# A nanobody against a bacterial tRNA deaminase

The binder covered a surface of helices and loops on tRNA(adenine(34)) deaminase from a Gammaproteobacteria bacterium. This surface mixed aromatic and aliphatic side chains with charged groups and exposed backbone. Nothing here comes from a binding experiment: every structure and every effect was predicted.

Target sequence: MNHNDYMQIALDELHAGVKSGLNPVGSIIVRHKDGEIIGRGRNLVPIHNDPTAHAEVIAIRQACDHSGMPKLTDCTLYTTLEPCPMCCWAILTAGIEQLVLGARLTVIKKVNYGDYTVENLVAMTNANITITTGIREEECARLRSAWELR

Starting nanobody: QVQLVESGGGLVQAGGSLRLSCAASGRTSSIYRMAWFRQAPGKEREFVAAVARDGSTDYADSVKGRFTISRDNAKNTVFLQMNSLKPEDTAVYYCAAIVDDEDNRSGFDIYYWGQGTQVTVSS

Here is the predicted structure of the unmutated complex.
């Protein structure tokens, strides 16, 4: 499966969240050695009553539970929307080596993270993580923007 | 902040109907969606229905066709008309107001919750 195919699976999580009235963000974690999806996440903040229950964090928790280890080296995280600062640090803490994202946070008109991008936060560290952008970007952006207009 | 008060819960026979109400007060101009969630004993809270300021609605698959959400913007009140009730609809129903956080740098929705109202559907 290529990046576009994996992003479709992250989009499936996004669509399931929308059907449940949740913010439209989906994330998955893929293990490099076999291409297995070992984590899936959508926004569960209201479901878990947990302000940290973002799609990326839920996927990380599931993947670590699946692997039995608190590190996700040799994994790629796919997400439909650029991680917020909290989720970006979680990705780095988990040791994830590749991040593939769809839309940027600029599609959320009310985002006030200042100059934050996932790139500038990563640059504050010595983390060796590859960031791939533009994967299904227009589709991811359209779905998120439609939610913001409601 | 925003305060929410639910009413209209109770005991009903399977196949019956109930109408829940939720009145919002406080900083209501920042509310852009109102929603109902429910929680049965031993289960996670689950989404039921939502209505946006522009009148667009969303429903969980399990209630689609049986429940109708509506909103009276003038009274800042949301309603849930529940028809063809089943025992599996038994839960505490919570009203939620979803607010744009213009003063917060998170960029994510803030939820305000009511106290909940019990709905019990007997067979």
């Amino acid at each position: 499966m290529n990046h576009n195919d994996y992003m479709q699976i992250a989009l499936d999580e996004l669509h399931a969240g929308v059907k449940s009235g949740l913010n439209p963000v989906g994330s998955i974690i893929v293990r490099h050695k076999d291409g297995e999806i070992i984590g899936r996440g959508r926004n569960l903040v209201p479901i878990h009553n947990d302000p940290t229950a973002h799609a990326e964090v839920i996927a990380i928790r599931q993947a670590c539970d699946h692997s039995g280890m608190p590190k996700l080296t040799d994994c790629t995280l796919y997400t439909t929307l650029e991680p917020c600062p909290m989720c970006c640090w979680a990705i780095l803490t988990a040791g994830i080596e590749q991040l593939v994202l769809g839309a940027r946070l600029t599609v959320i008109k009310k985002v006030n993270y200042g100059d934050y991008t996932v790139e500038n936060l990563v640059a504050m560290t010595n983390a060796n993580i590859t960031i791939t952008t533009g994967i299904r970007e227009e589709e991811c952006a359209r779905l998120r923007s439609a939610w913001e207009l409601r | 902040q925003v305060q929410l008060v639910e009413s209209g819960g109770g005991l009903v026979q399977a196949g019956g109907s109930l109408r829940l109400s939720c009145a919002a007060s406080g900083r209501t101009s920042s509310i852009y969606r109102m929603a109902w969630f429910r929680q049965a004993p031993g289960k996670e809270r689950e989404f039921v229905a939502a209505v946006a300021r522009d009148g667009s609605t969303d429903y969980a698959d399990s209630v689609k066709g049986r429940f109708t959400i509506s909103r009276d913007n003038a009274k800042n009140t949301v309603f849930l008309q529940m028809n063809s009730l089943k025992p599996e609809d038994t839960a505490v129903y919570y009203c939620a107001a979803i607010v744009d956080d213009e003063d917060n740098r998170s960029g994510f929705d803030i939820y305000y919750w009511g106290q909940g109202t019990q709905v019990t559907v007997s067979s």

Residues are numbered sequentially along each chain, without an antibody numbering scheme. At the start, the binder's framework lay against the target's Lys19 to Gly21 and Pro46 to His48. CDR1 and CDR2 faced the target's Trp147 and Arg150, while CDR3 reached its His54, Lys110 and Tyr113. Each mutant was made from the running best and compared with it.

## CDR3 near the target's Pro46 and His54

Mutating tyrosine 111 to methionine, at the end of CDR3, was computed to be unfavorable. The tyrosine had rested against the target's Pro46, whereas the mutant could not be placed on the target with confidence. A flat ring may suit the proline better than a flexible chain does, but without a reliable model this remained a guess. Tyrosine stayed.

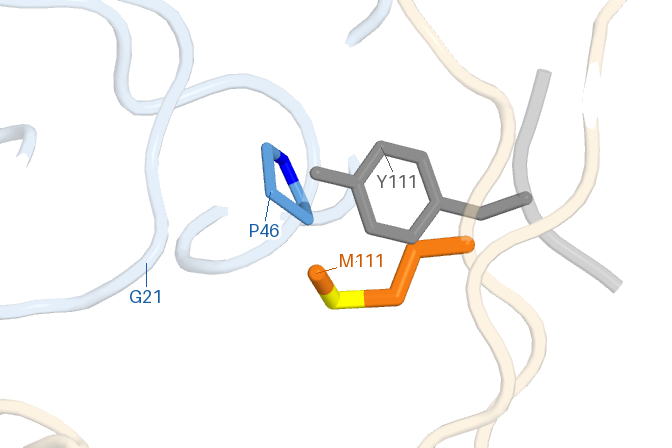
Binder tyrosine 111 (gray, the old side chain) to methionine (orange, the new one), with the target's Gly21 and Pro46 in blue. These views use one predicted model apiece and draw its polar contacts as dashes; the text counts only contacts that most of the models share.

Changing phenylalanine 108 to aspartate, also in CDR3, was computed to be favorable. The phenylalanine had lain against the target's His54 and Cys84. Aspartate gave up the cysteine but stayed against His54 and hydrogen-bonded to it, while the binder's Phe37 lost contact with the target's Pro46. The histidine seemed to prefer a small polar partner to a hydrophobic ring, and this mutant became the running best.

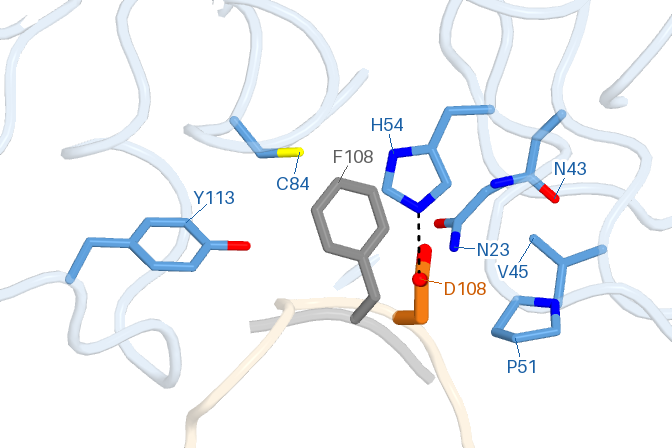
Binder phenylalanine 108 to aspartate, with target residues including Asn23, His54, Cys84 and Tyr113.

## The patch around the target's Trp147 and Arg150

The mutation of alanine 52 to tryptophan in CDR2 was computed to be strongly favorable. Alanine had only grazed the target's Arg150, but the indole lay against both Arg150 and Trp147. A broad ring can cover another aromatic group and the flat end of an arginine, which probably explained much of the gain.

Elsewhere, the binder's Ser56 gained a hydrogen bond to the target's Arg150, its Arg105 paired backbones with the target's Asn112, and its Asp109 formed a salt bridge with the target's Lys110. The binder's Arg33 no longer sat close to the like charge of Arg150, and its Asn104 left Lys110. Trp52 was carried forward.

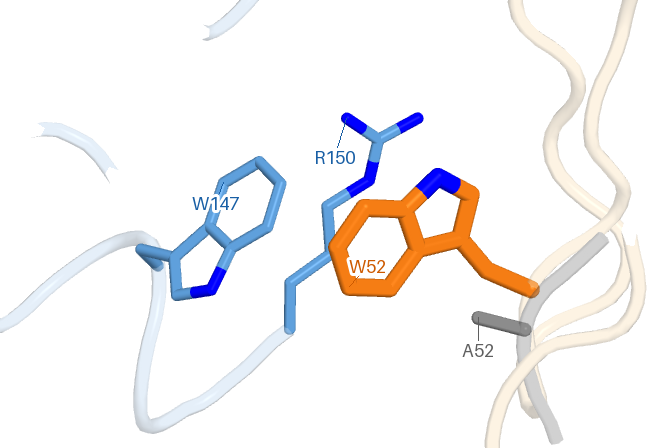
Binder alanine 52 to tryptophan, beside the target's Trp147 and Arg150.

In CDR1, arginine 33 to phenylalanine was computed to be strongly unfavorable. The arginine had leaned on the target's Trp147, and the phenyl ring settled against the target's Gly21 instead. The binder's Gly107 gained a backbone hydrogen bond to the target's Asn23, but CDR3 lost the backbone pairing with Asn112 and the salt bridge to Lys110. The mutation was dropped.

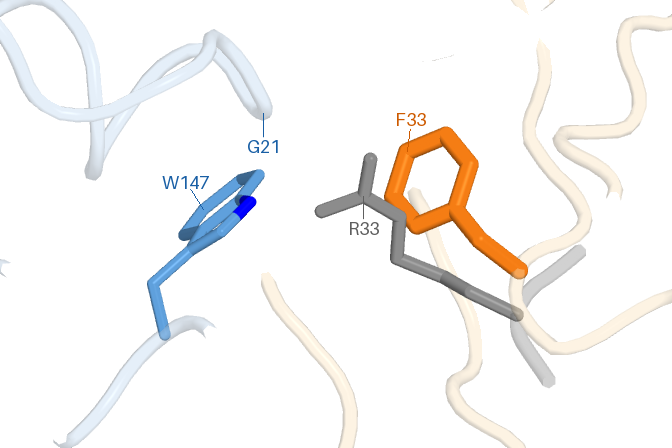
Binder arginine 33 to phenylalanine, with the target's Gly21 and Trp147.

Arginine 33 to leucine was also computed to be unfavorable by a wide margin. No dependable model of the complex emerged, so nothing could be said about what replaced the arginine's contact with the target's Trp147. The running best was unchanged.

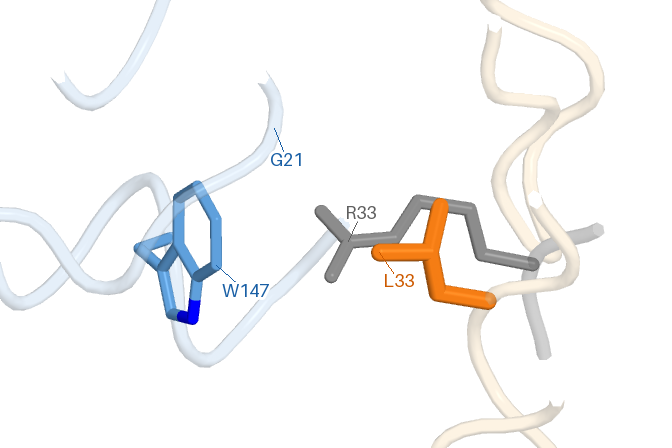
Binder arginine 33 to leucine, with the target's Gly21 and Trp147.

With arginine 33 to isoleucine, the effect was again computed to be strongly unfavorable. Isoleucine did keep contact with the target's Trp147, although the binder's Asp109 lost its salt bridge to the target's Lys110. Touching the tryptophan was apparently not enough, and arginine's length or its charged, hydrogen-bonding tip may have mattered. Arginine was retained.

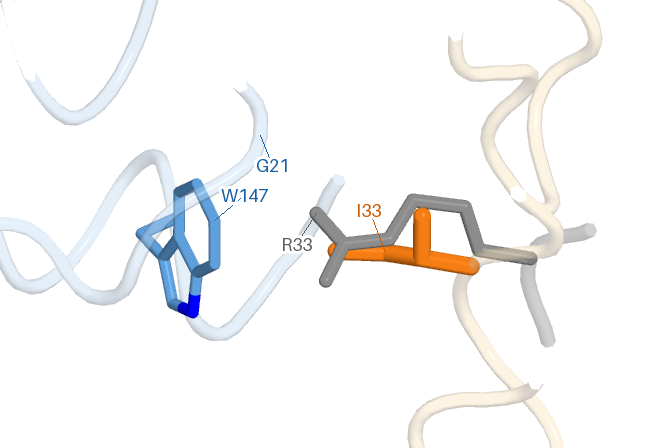
Binder arginine 33 to isoleucine, with the target's Gly21 and Trp147.

A double mutant, arginine 33 to threonine with threonine 57 to lysine in CDR2, was computed to be unfavorable. Thr33 left the target's Trp147 and only brushed Arg150. Thr57 had itself brushed Arg150, while Lys57 made no lasting contact. The binder's Arg53 came against Arg150 and its Asp109 hydrogen-bonded to Trp147, but its Ser56 lost the bond to Arg150. The cost could not be assigned to either mutation, and neither was kept.

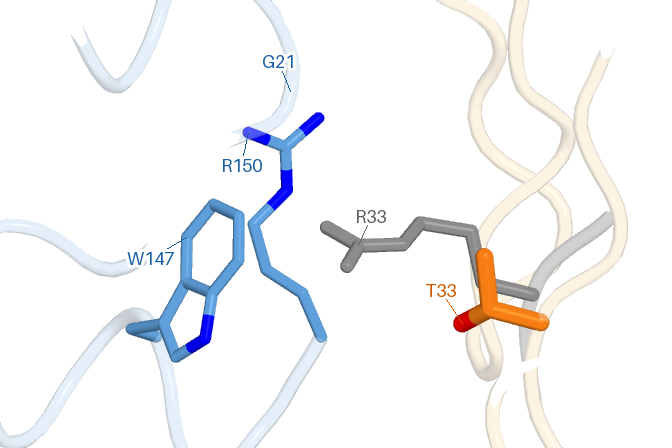
Binder arginine 33 to threonine, with the target's Gly21, Trp147 and Arg150.

## Both sides of the site: the target's C-terminal end and its Lys110 loop

Tyrosine 32 to arginine in CDR1, together with glycine 107 to proline in CDR3, was computed to be favorable. Tyr32 had made no persistent contact, whereas Arg32 hydrogen-bonded to the backbone of the target's Trp147 and Glu148 and lay against Glu148. Gly107 had only skimmed the target. Pro107 fitted against the target's Val111 and Tyr113, and its backbone hydrogen-bonded to Asn23 and Arg144.

The binder's Asp108 also gained a backbone hydrogen bond to the target's Lys110, while Asp109 lost its salt bridge there. Arginine suits the exposed carbonyls at a helix end, and proline can stiffen a loop, but this mutant did not separate their contributions. Both entered the running best.

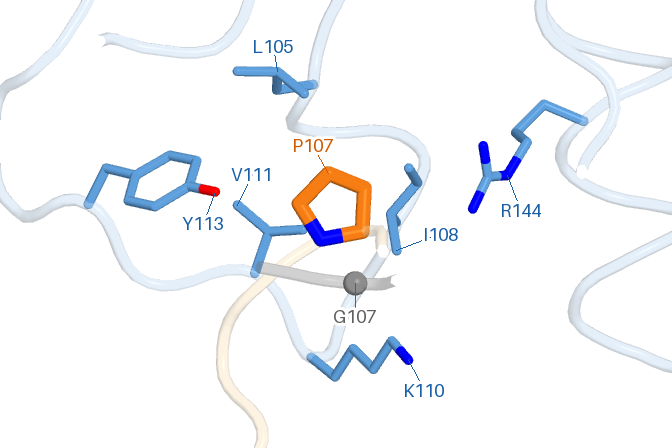
Binder glycine 107 to proline, with target residues including Val111, Tyr113 and Arg144.

Replacing tryptophan 52 with aspartate was computed to be unfavorable. Aspartate stayed against the target's Arg150 and formed a salt bridge with it, but did not reach Trp147. The binder's Arg32 moved from the target's Glu148 to Arg150, its Arg33 came near that same positive charge, and its Ser56 lost its hydrogen bond. Asp109 of the binder gained one to Trp147. Taken with the alanine result, this suggested that covering both target side chains was worth more than pairing charges. Tryptophan stayed.

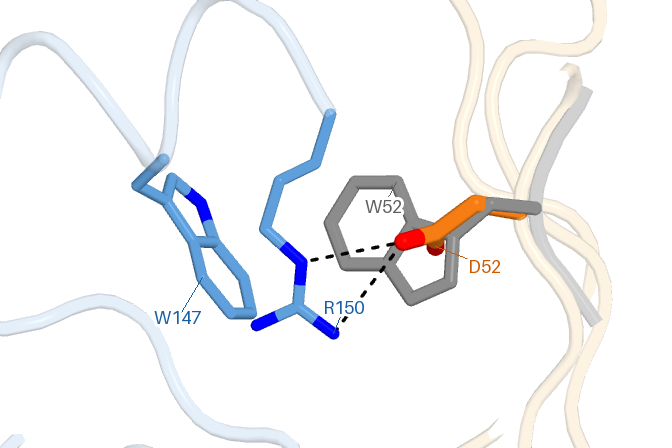
Binder tryptophan 52 to aspartate, beside the target's Trp147 and Arg150.

Arginine 32 to proline was computed to be neutral. Proline made no stable contact, so the arginine's links to the target's Trp147 and Glu148 disappeared. In CDR3, Asp100 gained a salt bridge to the target's Lys110, Asn104 took over from Arg105 at the target's Asn112, and Pro107 left the target's Tyr113. The contacts of Arg32 thus appeared dispensable or readily offset, though it remained in the running best.

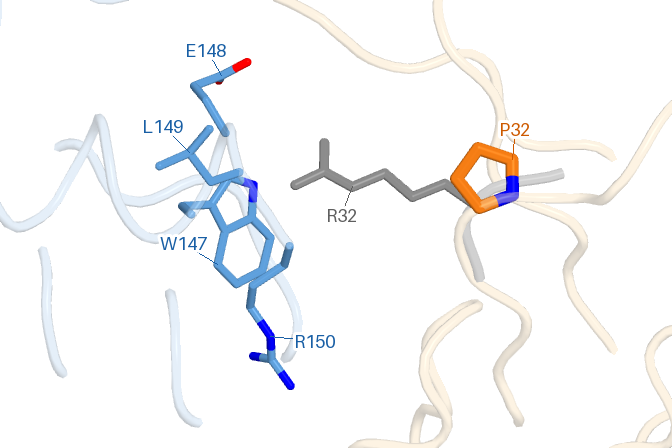
Binder arginine 32 to proline, with the target's Trp147, Glu148, Leu149 and Arg150.

Proline 107 to methionine was likewise computed to make little difference. Methionine gave up the backbone hydrogen bonds to the target's Asn23 and Arg144 and the contact with Val111, but it reached Cys84, Leu105 and Ile108 while still touching Tyr113. The binder's Asp100 gained a salt bridge to the target's Lys110, and its Arg32 came near that lysine's like charge. Its Arg105 and Asp108 lost their backbone bonds to the same loop. Broader hydrophobic contact may have balanced the lost hydrogen bonds, and proline was retained.

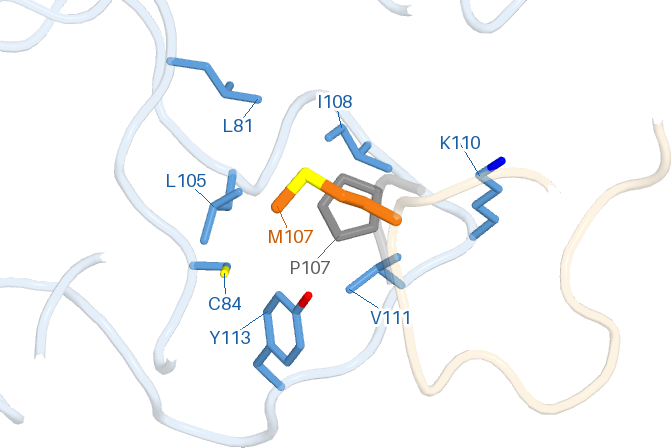
Binder proline 107 to methionine, with target residues including Cys84, Leu105, Ile108 and Tyr113.

For arginine 105 to proline in CDR3, the effect was computed to be neutral. Both residues lay against the target's Asn112 and formed a backbone-to-backbone hydrogen bond with it, so the contact seemed to need little from the arginine side chain. The mutation was not adopted.

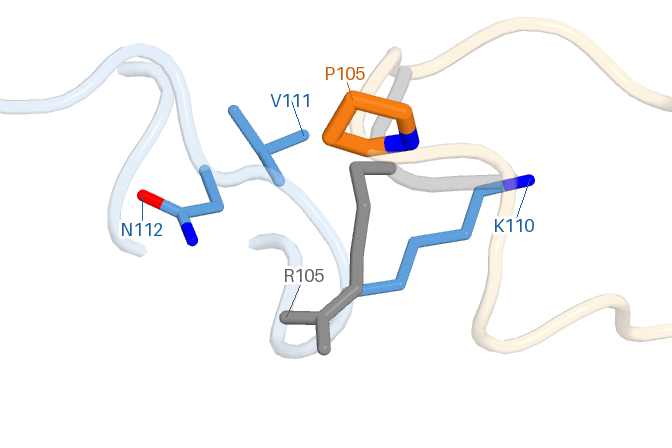
Binder arginine 105 to proline, with the target's Lys110, Val111 and Asn112.

Lengthening aspartate 109 to glutamate in CDR3 was computed to be favorable. Aspartate had made only glancing contact with the target's Asn23 and Trp147, whereas glutamate hydrogen-bonded to Trp147. The extra methylene probably brought the carboxylate within easier reach of the indole NH. The binder's Asp100 also gained a salt bridge with the target's Lys110, though near the like charge of Glu148, and its Arg32 stopped resting on Glu148. This mutant became the running best.

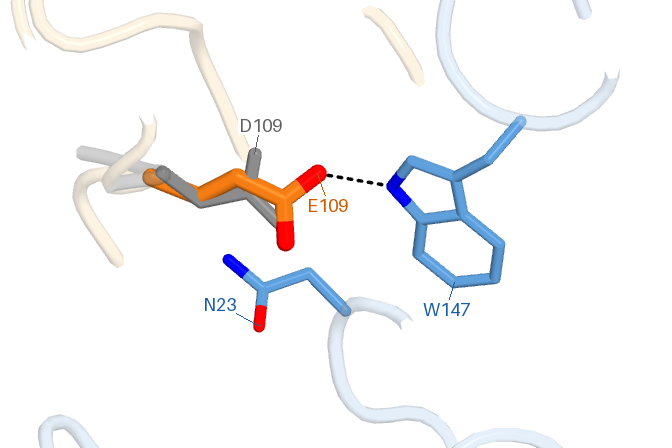
Binder aspartate 109 to glutamate, with the target's Asn23 and Trp147.

Arginine 105 to proline, now alongside Glu109, was computed to be neutral once more. Proline still touched the target's Asn112 but lacked the arginine's hydrogen bonds to the backbone of Lys110 and Asn112. The binder's Glu109 also lost its bond to the target's Trp147. The contacts did not explain why these losses cost so little. Arginine stayed.

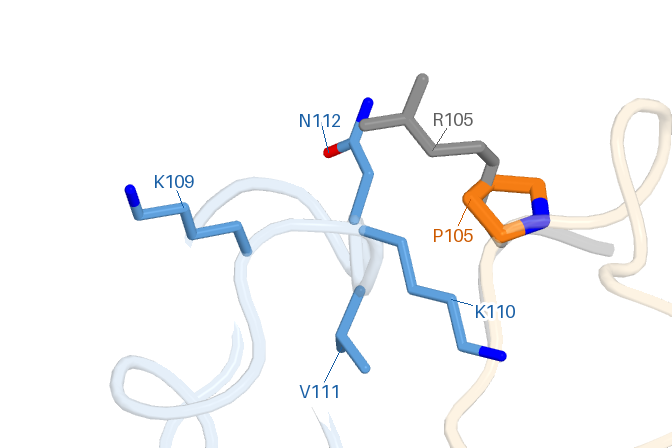
Binder arginine 105 to proline, with the target's Lys109, Lys110, Val111 and Asn112.

## CDR3 at the target's His54

The mutation of aspartate 108 to histidine was computed to be unfavorable. Like aspartate, histidine lay against the target's His54, hydrogen-bonded to it and kept the backbone bond to Lys110. The binder's Ser106 gained contact with the target's Tyr113, and its Arg32 approached the like charge of Lys110. These shifts did not clearly account for the result. Since aspartate also outperformed phenylalanine, small size or negative charge may have been what counted, and it was kept.

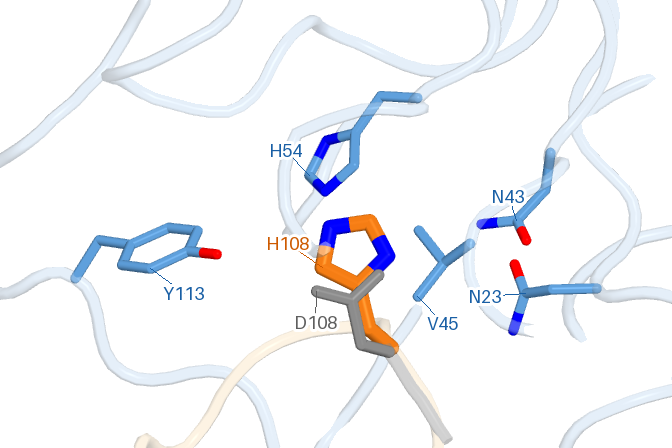
Binder aspartate 108 to histidine, with the target's Asn23, Asn43, Val45, His54 and Tyr113.

## What this target wants from a binder

The overall best design carried tyrosine 32 to arginine, alanine 52 to tryptophan, glycine 107 to proline, phenylalanine 108 to aspartate and aspartate 109 to glutamate. It was computed to be far more favorable than the start, with a confidently predicted interface.

Final nanobody: QVQLVESGGGLVQAGGSLRLSCAASGRTSSIRRMAWFRQAPGKEREFVAAVWRDGSTDYADSVKGRFTISRDNAKNTVFLQMNSLKPEDTAVYYCAAIVDDEDNRSPDEIYYWGQGTQVTVSS

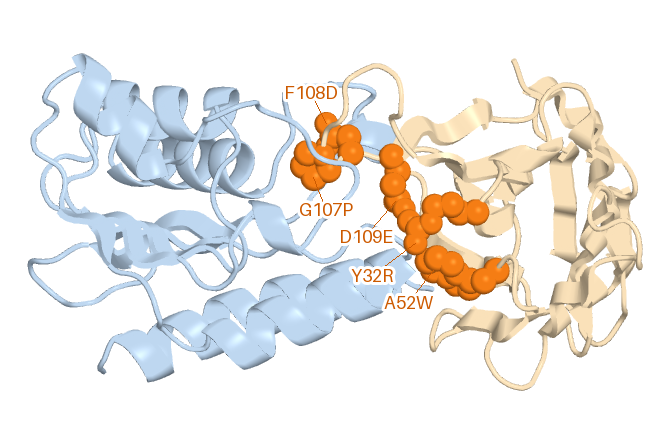
The final complex, with the target in pale blue, the binder in pale orange and the side chains that differ from the start as orange spheres.

The predictions favored surrounding the target's Trp147 and Arg150. That called for a large aromatic side chain at binder position 52, arginine at 33 and the reach of glutamate at 109, with the binder's Ser56 and Asp58 as polar partners for Arg150. Opposite the target's His54, they favored a small acidic residue at binder position 108. They also favored keeping the binder's Tyr111 against the target's Pro46. The framework contacts of Phe37, Glu44 and Phe47 were present in the final model, but those residues were never mutated.

There was more freedom at binder positions 32 and 105, where arginine and proline fared alike, and at 107, where proline and methionine did. The predictions argued against hydrophobic replacements at binder position 33, alanine or aspartate at 52, phenylalanine or histidine at 108, and methionine at 111.